The starting design was a 63-residue helical minibinder that lay against a largely helical surface of NrdR, a bacterial transcriptional repressor.

Target sequence: MKCPYCRAETTDVYNSRPTKFGTQIWRRRRCLSCHESFTTYEAADLGFMKVMKKSGKRERYSRAKLFSGIYGAFLEISGKQNVVDAVTDTVESRILDTKKEEIHTDQIAQIVLATLKHYNMAAFMRYLANQADVVNEAQLRRELKKY

Starting binder: GREELIRLARVVMIYVVMEHRPGETFEQALDRLIPQLTPEDRQFILDRFANNPDWQEQFRRSQ

In silico complex, binder last:
């Protein structure tokens, strides 16, 4: 692949390892022309999936949108982007486990809430508060039962 | 935003009423049930509880 610094085509892989439980391949590369080193990651592309919005619109799945929503639940609690990255990876894995090519935003939200309940109750409550207008105990018991 | 915090405080208040133990103050139950709250969010929730007689009555009745 081309060097991101000098655009030379002479780059070598000198180290590779699986990461994220084997779902990504981390590679360390060097440019033979400018001698800079850089890292690349190989991962499955989920852009084949469609997300059904509440408005009726369909859009391509975006990890960035999913990450941003989860990050907002942790913004005040966590200084560690790595936690949100790990939660996002878990949610993506669970989305893939549905074996569907189309998924509703409500289903994604349910998967996020189920995941967050295990990781952080404050993040769970913050995400839930943004997803639903919970005004009484019966509504909250029903949401908690789903997860 | 402020609207997001108001929604958070409502959900958290309902949860605390559901799950508190006999003899706990609201603050004690909040700290036990949701220890990961930021100091800012925690204080916002405590202030809303202190200024909401309906929430105070619901908590008292649930003891």
């Amino acid at each position: 692949m081309k060097c991101p610094y000098c655009r030379a085509e002479t780059t070598d892989v000198y180290n590779s390892r699986p990461t994220k439980f084997g779902t990504q391949i981390w590679r360390r590369r060097r440019c033979l022309s400018c001698h800079e080193s850089f890292t690349t990651y190989e991962a499955a592309d989920l852009g084949f999936m469609k997300v059904m919005k509440k408005s009726g619109k369909r859009e391509r799945y975006s990890r960035a949108k999913l990450f941003s929503g989860i990050y907002g639940a942790f913004l005040e609690i966590s200084g560690k982007q790595n936690v949100v990255d790990a939660v996002t990876d878990t949610v993506e894995s669970r989305i893939l486990d549905t074996k569907k090519e189309e998924i509703h935003t409500d289903q994604i939200a349910q998967i996020v809430l189920a995941t967050l309940k295990h990781y952080n109750m404050a993040a769970f409550m913050r995400y839930l508060a943004n997803q639903a207008d919970v005004v009484n105990e019966a509504q909250l018991r029903r949401e908690l039962k789903k997860y | 935003g402020r609207e997001e915090l108001i929604r958070l405080a409502r959900v958290v208040m309902i949860y605390v009423v559901m799950e508190h133990r006999p003899g706990e103050t609201f603050e004690q139950a909040l700290d036990r049930l949701i220890p990961q709250l930021t100091p800012e969010d925690r204080q916002f929730i405590l202030d809303r509880f202190a200024n909401n007689p309906d929430w105070q009555e619901q908590f008292r009745r649930s003891q």

All structures and binding outcomes described here were predicted by computation, and none was measured.

The binder's first helix supplied most of the interface. Its L8, V11, V12, I14, Y15 and M18 covered a mostly nonpolar strip around target M125, A129, L140 and L144. A binder loop carrying I34, Q36 and L37 rested on target N120 to A122, and binder D41 formed a salt bridge with target R126. Each trial began from the best design so far, the parent.

The first trial was R7Y/Y15Q. Binder R7 had hydrogen-bonded to the backbone of target A129, while Y15 lay against target M121, M125, L140 and L144. Predicted binding was far weaker, and no reliable pose emerged. Removing an aromatic ring from a nonpolar patch may have been costly, as may losing the arginine.

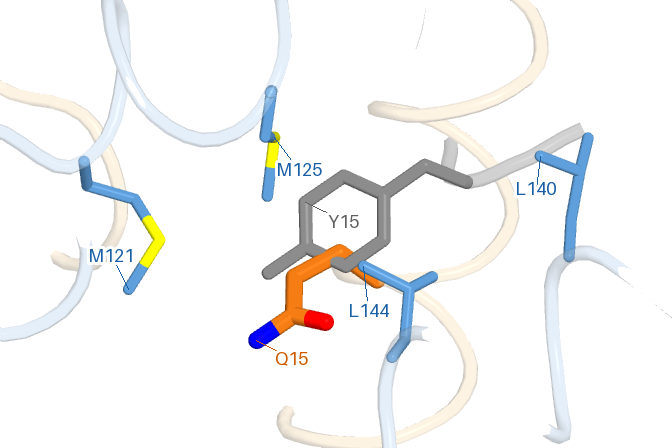
Y15Q beside target M121, M125, L140 and L144, with the old side chain gray, the new one orange and target residues blue. Each close-up shows one of several predicted models, with close polar atoms joined by dashes; the text follows the consensus of the predictions, so the two can differ.

Trial 2 made Q36D/Q58R. Binder Q36 had touched target N120, whereas Q58 had no consistent partner. The model judged this variant more likely to bind, and it became the parent. D36 hydrogen-bonded to the backbone of target M121 and A122, while R58 made no lasting contact. A short carboxylate suits the exposed amide groups at the start of a helix, which probably explained the gain, although neither swap was tested alone.

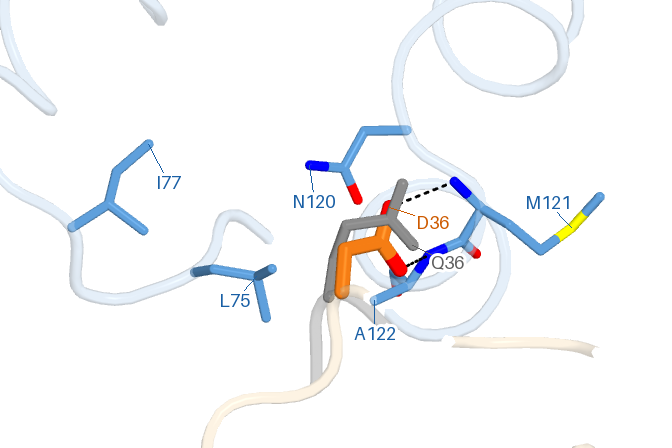
Q36D with target N120, M121 and A122.

Y15F/M18I followed. Binder Y15 had contacted target M125, L140 and L144, and M18 had contacted target E137, L140 and R141. Expected affinity hardly changed, so the parent stayed. Both new residues kept those partners, suggesting that the tyrosine hydroxyl contributed little.

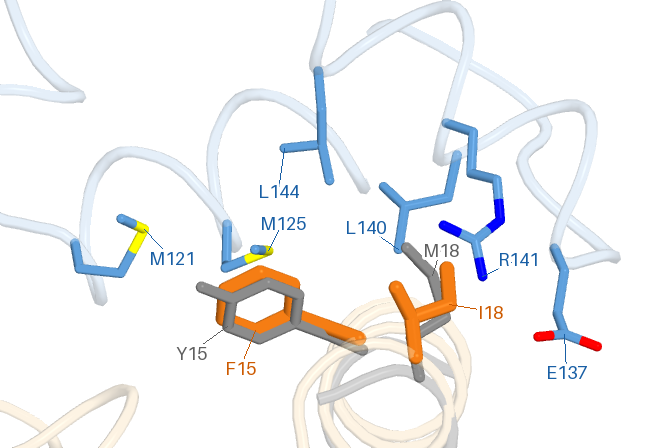
Y15F and M18I with target M125, E137, L140, R141 and L144.

In trial 4, M13Y/I14V, binder M13 had no steady contact, while I14 had spanned target V134 to E137 and L140. Predicted binding strengthened, and both swaps were carried forward. V14 sat against target E137, L140 and L144, and binder M18 shifted toward target L144 and K145, though binder R10 lost its salt bridge to target D133. With Y13 still unengaged, the smaller valine may have let the helix settle more favorably.

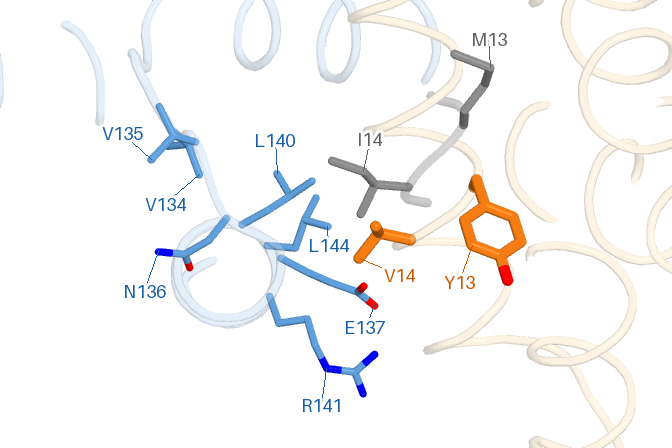
I14V and M13Y with target V134 to E137, L140 and L144.

Trial 5 introduced E4L/L8N. Binder E4 had only grazed target N130, and L8 had rested on target M125 and R126. The pair was expected to reduce affinity sharply and was dropped. L4 now leaned on target N130, but N8 retained only R126. Replacing the nonpolar cover on M125 with an amide was a plausible cause.

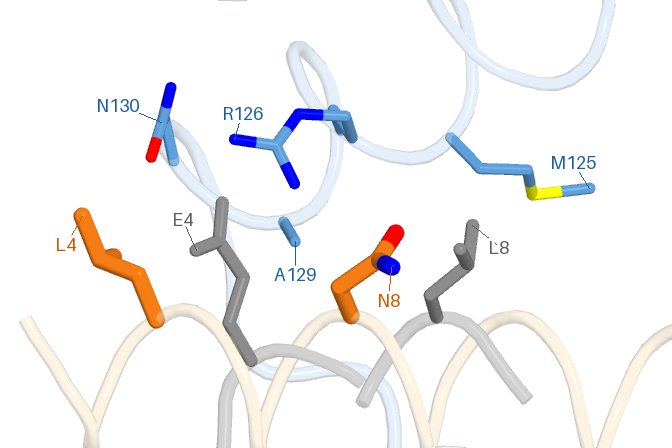
L8N and E4L with target M125, R126, A129 and N130.

Next came M18I/I34V. Binder M18 had reached target R141, L144 and K145, and I34 had covered target M121, A122 and M125. By the model, this design was less likely to bind than the parent. V34 kept its partners, but I18 lost target K145 and binder L37 lost target A122. Since M18I had been tolerated earlier, the shorter loop residue or the changed parent may have mattered.

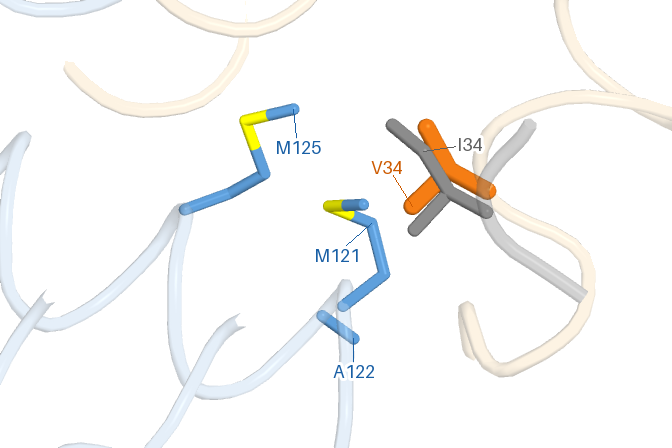
I34V with target M121, A122 and M125.

Trial 7, L8V/D36V, altered the binder leucine on target M125 and R126 and the aspartate bonded to the target backbone at M121 and A122. Modelled binding fell steeply, and the complex could not be placed with confidence. A valine side chain could not have made the aspartate's hydrogen bonds, and it also had less reach than leucine.

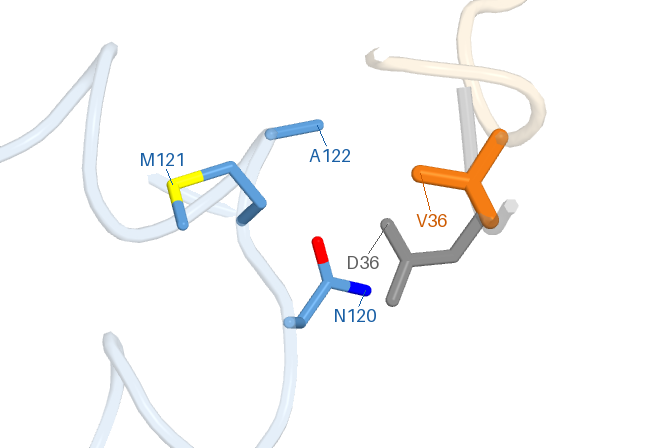
D36V with target N120, M121 and A122.

Trial 8 tested R10L/V11A. Binder R10 had hydrogen-bonded to the backbone of target V135, and V11 had touched target L128, A129 and L140. These swaps were expected to enhance affinity and defined the new parent. L10 lay on target N136 and L140, A11 kept L140, and binder R7 gained a hydrogen bond to the backbone of target Q131. The leucine probably added nonpolar contact while the alanine allowed a closer approach.

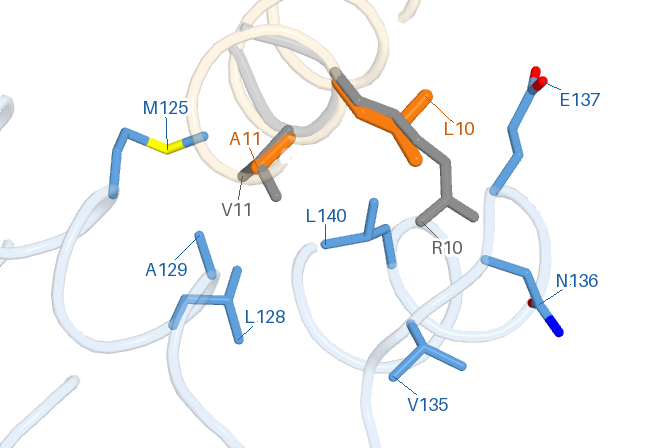
V11A and R10L with target L128, A129, V135, N136 and L140.

Y15F/R58Q made up trial 9. In this parent, binder Y15 touched target M121, M125 and L144, and R58 formed a salt bridge with target E137 close to the positive R141. Predicted binding was about the same, and neither swap was kept. F15 preserved the ring's contacts, and Q58 hydrogen-bonded to target E137. Relief from repulsion may have offset the lost salt bridge.

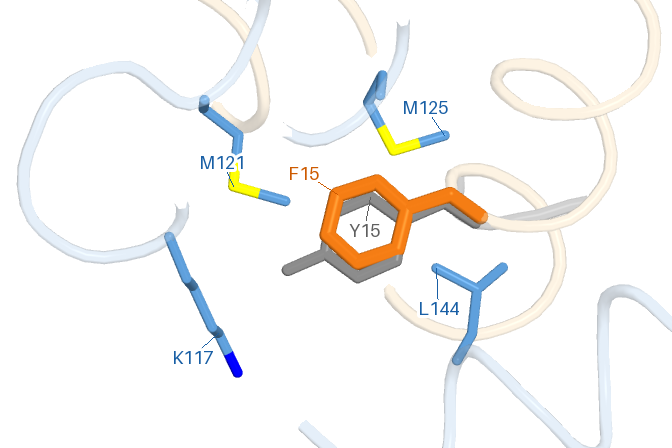
Y15F with target K117, M121, M125 and L144.

Trial 10 placed I34Y/L37Y in the binder loop, where I34 had touched target M121 and A122, and L37 had also touched A122. The model rated the variant much less likely to bind. Y34 added target M125, but Y37 left A122 and merely brushed target L75. Two aromatic rings were perhaps too bulky for this part of the site.

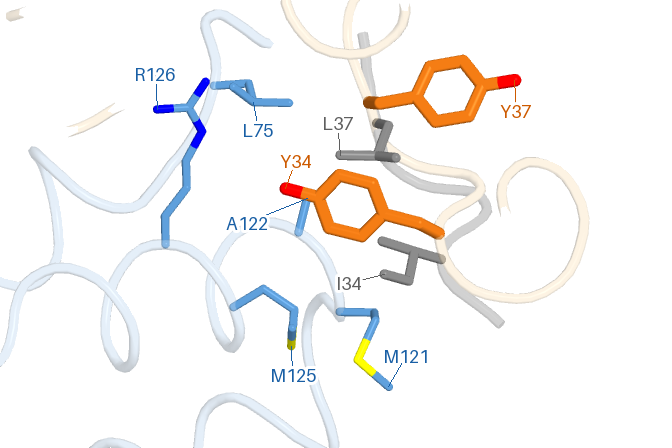
I34Y and L37Y with target L75, M121, A122 and M125.

In trial 11, A11E/V17A, binder A11 had contacted target L140, and V17 had no regular partner. Expected affinity dropped greatly. E11 reached target L128, A129 and L140 and hydrogen-bonded to the A129 backbone, while A17 skimmed target R141. The cost of burying a charge among nonpolar groups likely outweighed the added contacts.

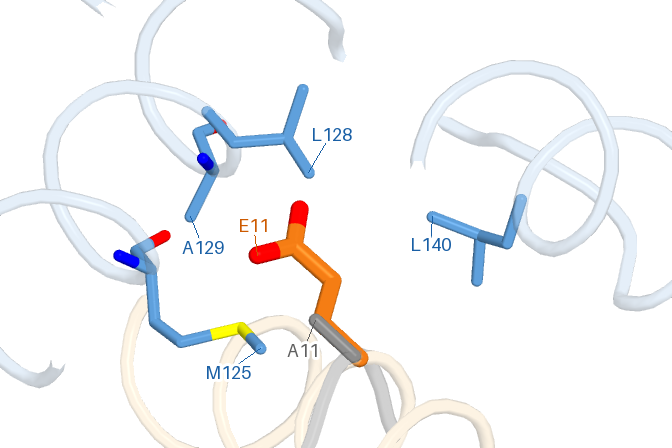
A11E with target M125, L128, A129 and L140.

Trial 12 was V12M/D36E. Binder V12 had rested on target M125, and D36 had met target N120, A122 and the backbone of M121. Predicted binding weakened. M12 kept its partner, but E36 retained only target N120, and binder R7 and L37 also lost contacts. Glutamate's extra methylene may have carried the carboxylate out of hydrogen-bonding position.

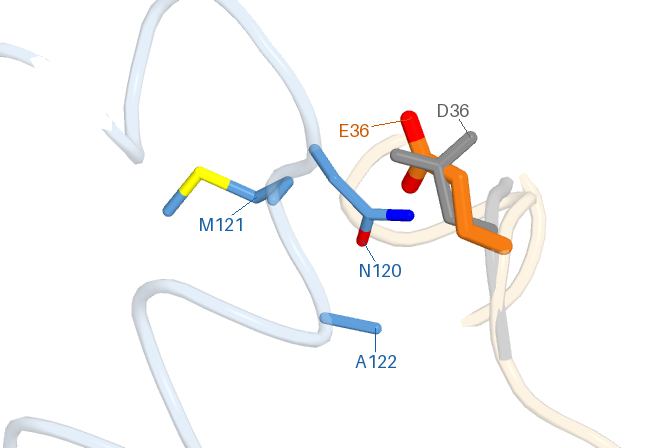
D36E with target N120, M121 and A122.

M18E/D41E then changed the binder methionine on target R141 and L144 and the aspartate paired with target R126. The design was about as likely to bind, by the model, and the parent was retained. E41 preserved the salt bridge, while E18 gave up target L144 and formed a salt bridge with R141. The new ion pair may have compensated for the lost packing.

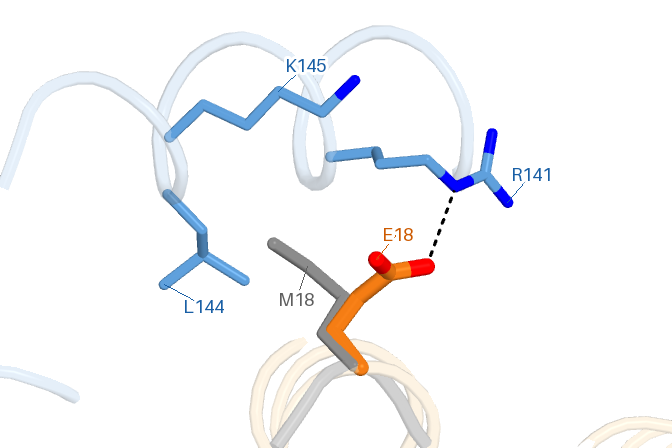
M18E with target R141, L144 and K145.

Trial 14 combined R7M/M18F. Binder R7 had hydrogen-bonded to the backbone of target A129 and Q131, and M18 had lain on target R141 and L144. The swaps were expected to reduce affinity. M7 touched target V135 instead, and F18 only target K145. Methionine's inability to donate the arginine's hydrogen bonds offered one explanation, and the displaced packing at position 18 another.

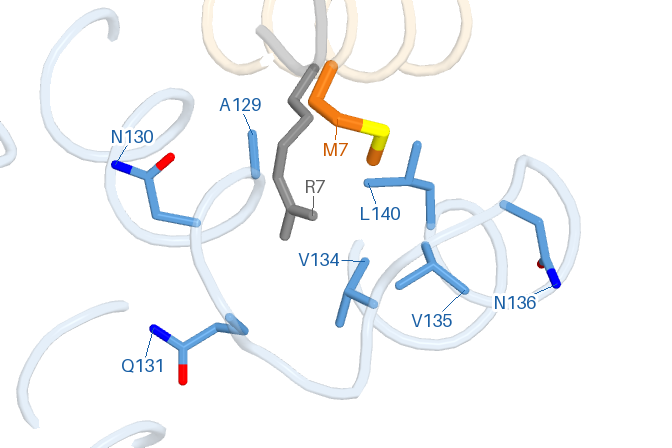
R7M with target A129, Q131 and V135.

In trial 15, V12A/D54E, binder V12 had contacted target M125, while D54 had no stable contact. Predicted binding was essentially unchanged, and the parent stood. A12 scarcely reached M125 and E54 remained unengaged, but binder I34 picked up M125, possibly making up the difference.

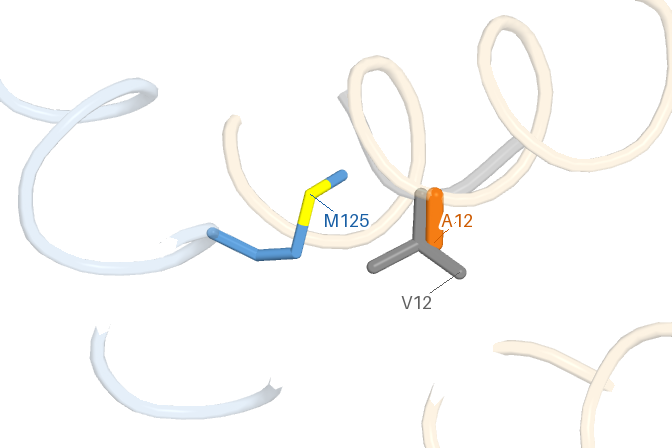
V12A with target M125.

Trial 16 made L8H/V14M. Binder L8 had covered target M125 and R126, and V14 had sat among target E137, L140, R141 and L144. Binding was computed to be much weaker. H8 kept both partners and hydrogen-bonded to R126, but M14 shifted toward target V135 and N136, and binder R7 and L10 lost contacts. The larger residue at 14 may have unseated the helix, although the more polar histidine could also have contributed.

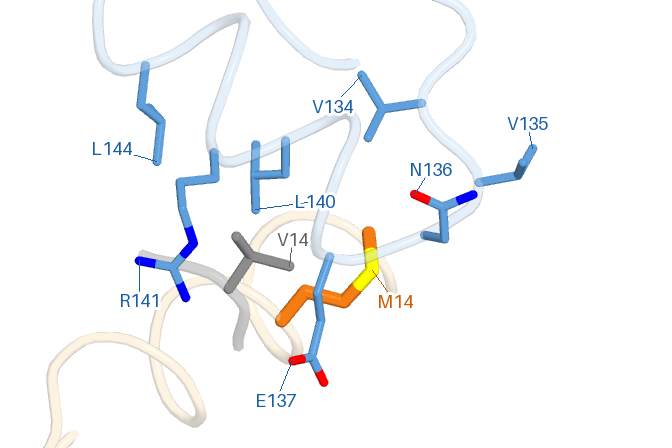
V14M with target V135, N136, E137, L140, R141 and L144.

Trial 17, A11D/D41W, replaced the binder alanine against target L140 and the aspartate paired with target R126. The model found this variant far less likely to bind and gave no dependable pose. An acid at position 11 probably faced the same burial penalty as before, and tryptophan could not have supplied the salt bridge.

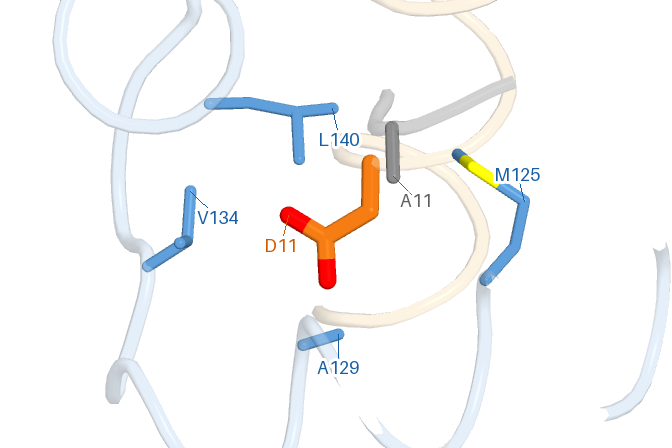
A11D with target M125, A129, V134 and L140.

The best design was therefore the parent from trial 8, carrying R10L/V11A/M13Y/I14V/Q36D/Q58R. Its predicted binding was far stronger than that of the starting design, and its interface was modelled with confidence.

Final binder: GREELIRLALAVYVYVVMEHRPGETFEQALDRLIPDLTPEDRQFILDRFANNPDWQERFRRSQ

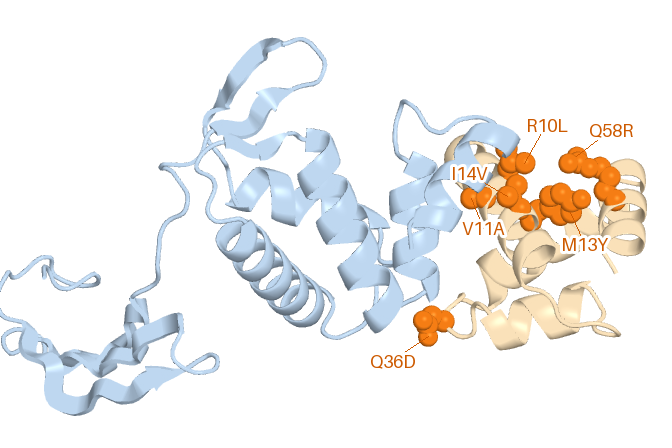
The final complex, with the target pale blue, the binder pale orange and side chains that differ from the start as orange spheres.

Overall, the predictions favored a close-fitting nonpolar helix face over target M125, L140 and L144. On the binder, that meant leucines at 8 and 10, small residues at 11 and 14, and tyrosine or phenylalanine at 15. Aliphatic I34 and L37 extended the cover to target M121 and A122. Polar anchors bordered this surface: binder R7 on the backbone of target A129 and Q131, binder D36 on the backbone of target M121, and either acid at 41 opposite target R126. Binder positions 12, 18 and 58 allowed some latitude.

The predictions disfavored designs with an acid at 11, a polar or shorter residue at 8, methionine at 14, glutamine at 15, paired tyrosines in the loop, or a missing polar anchor. Because the swaps were made in pairs, each single-position preference remained an inference.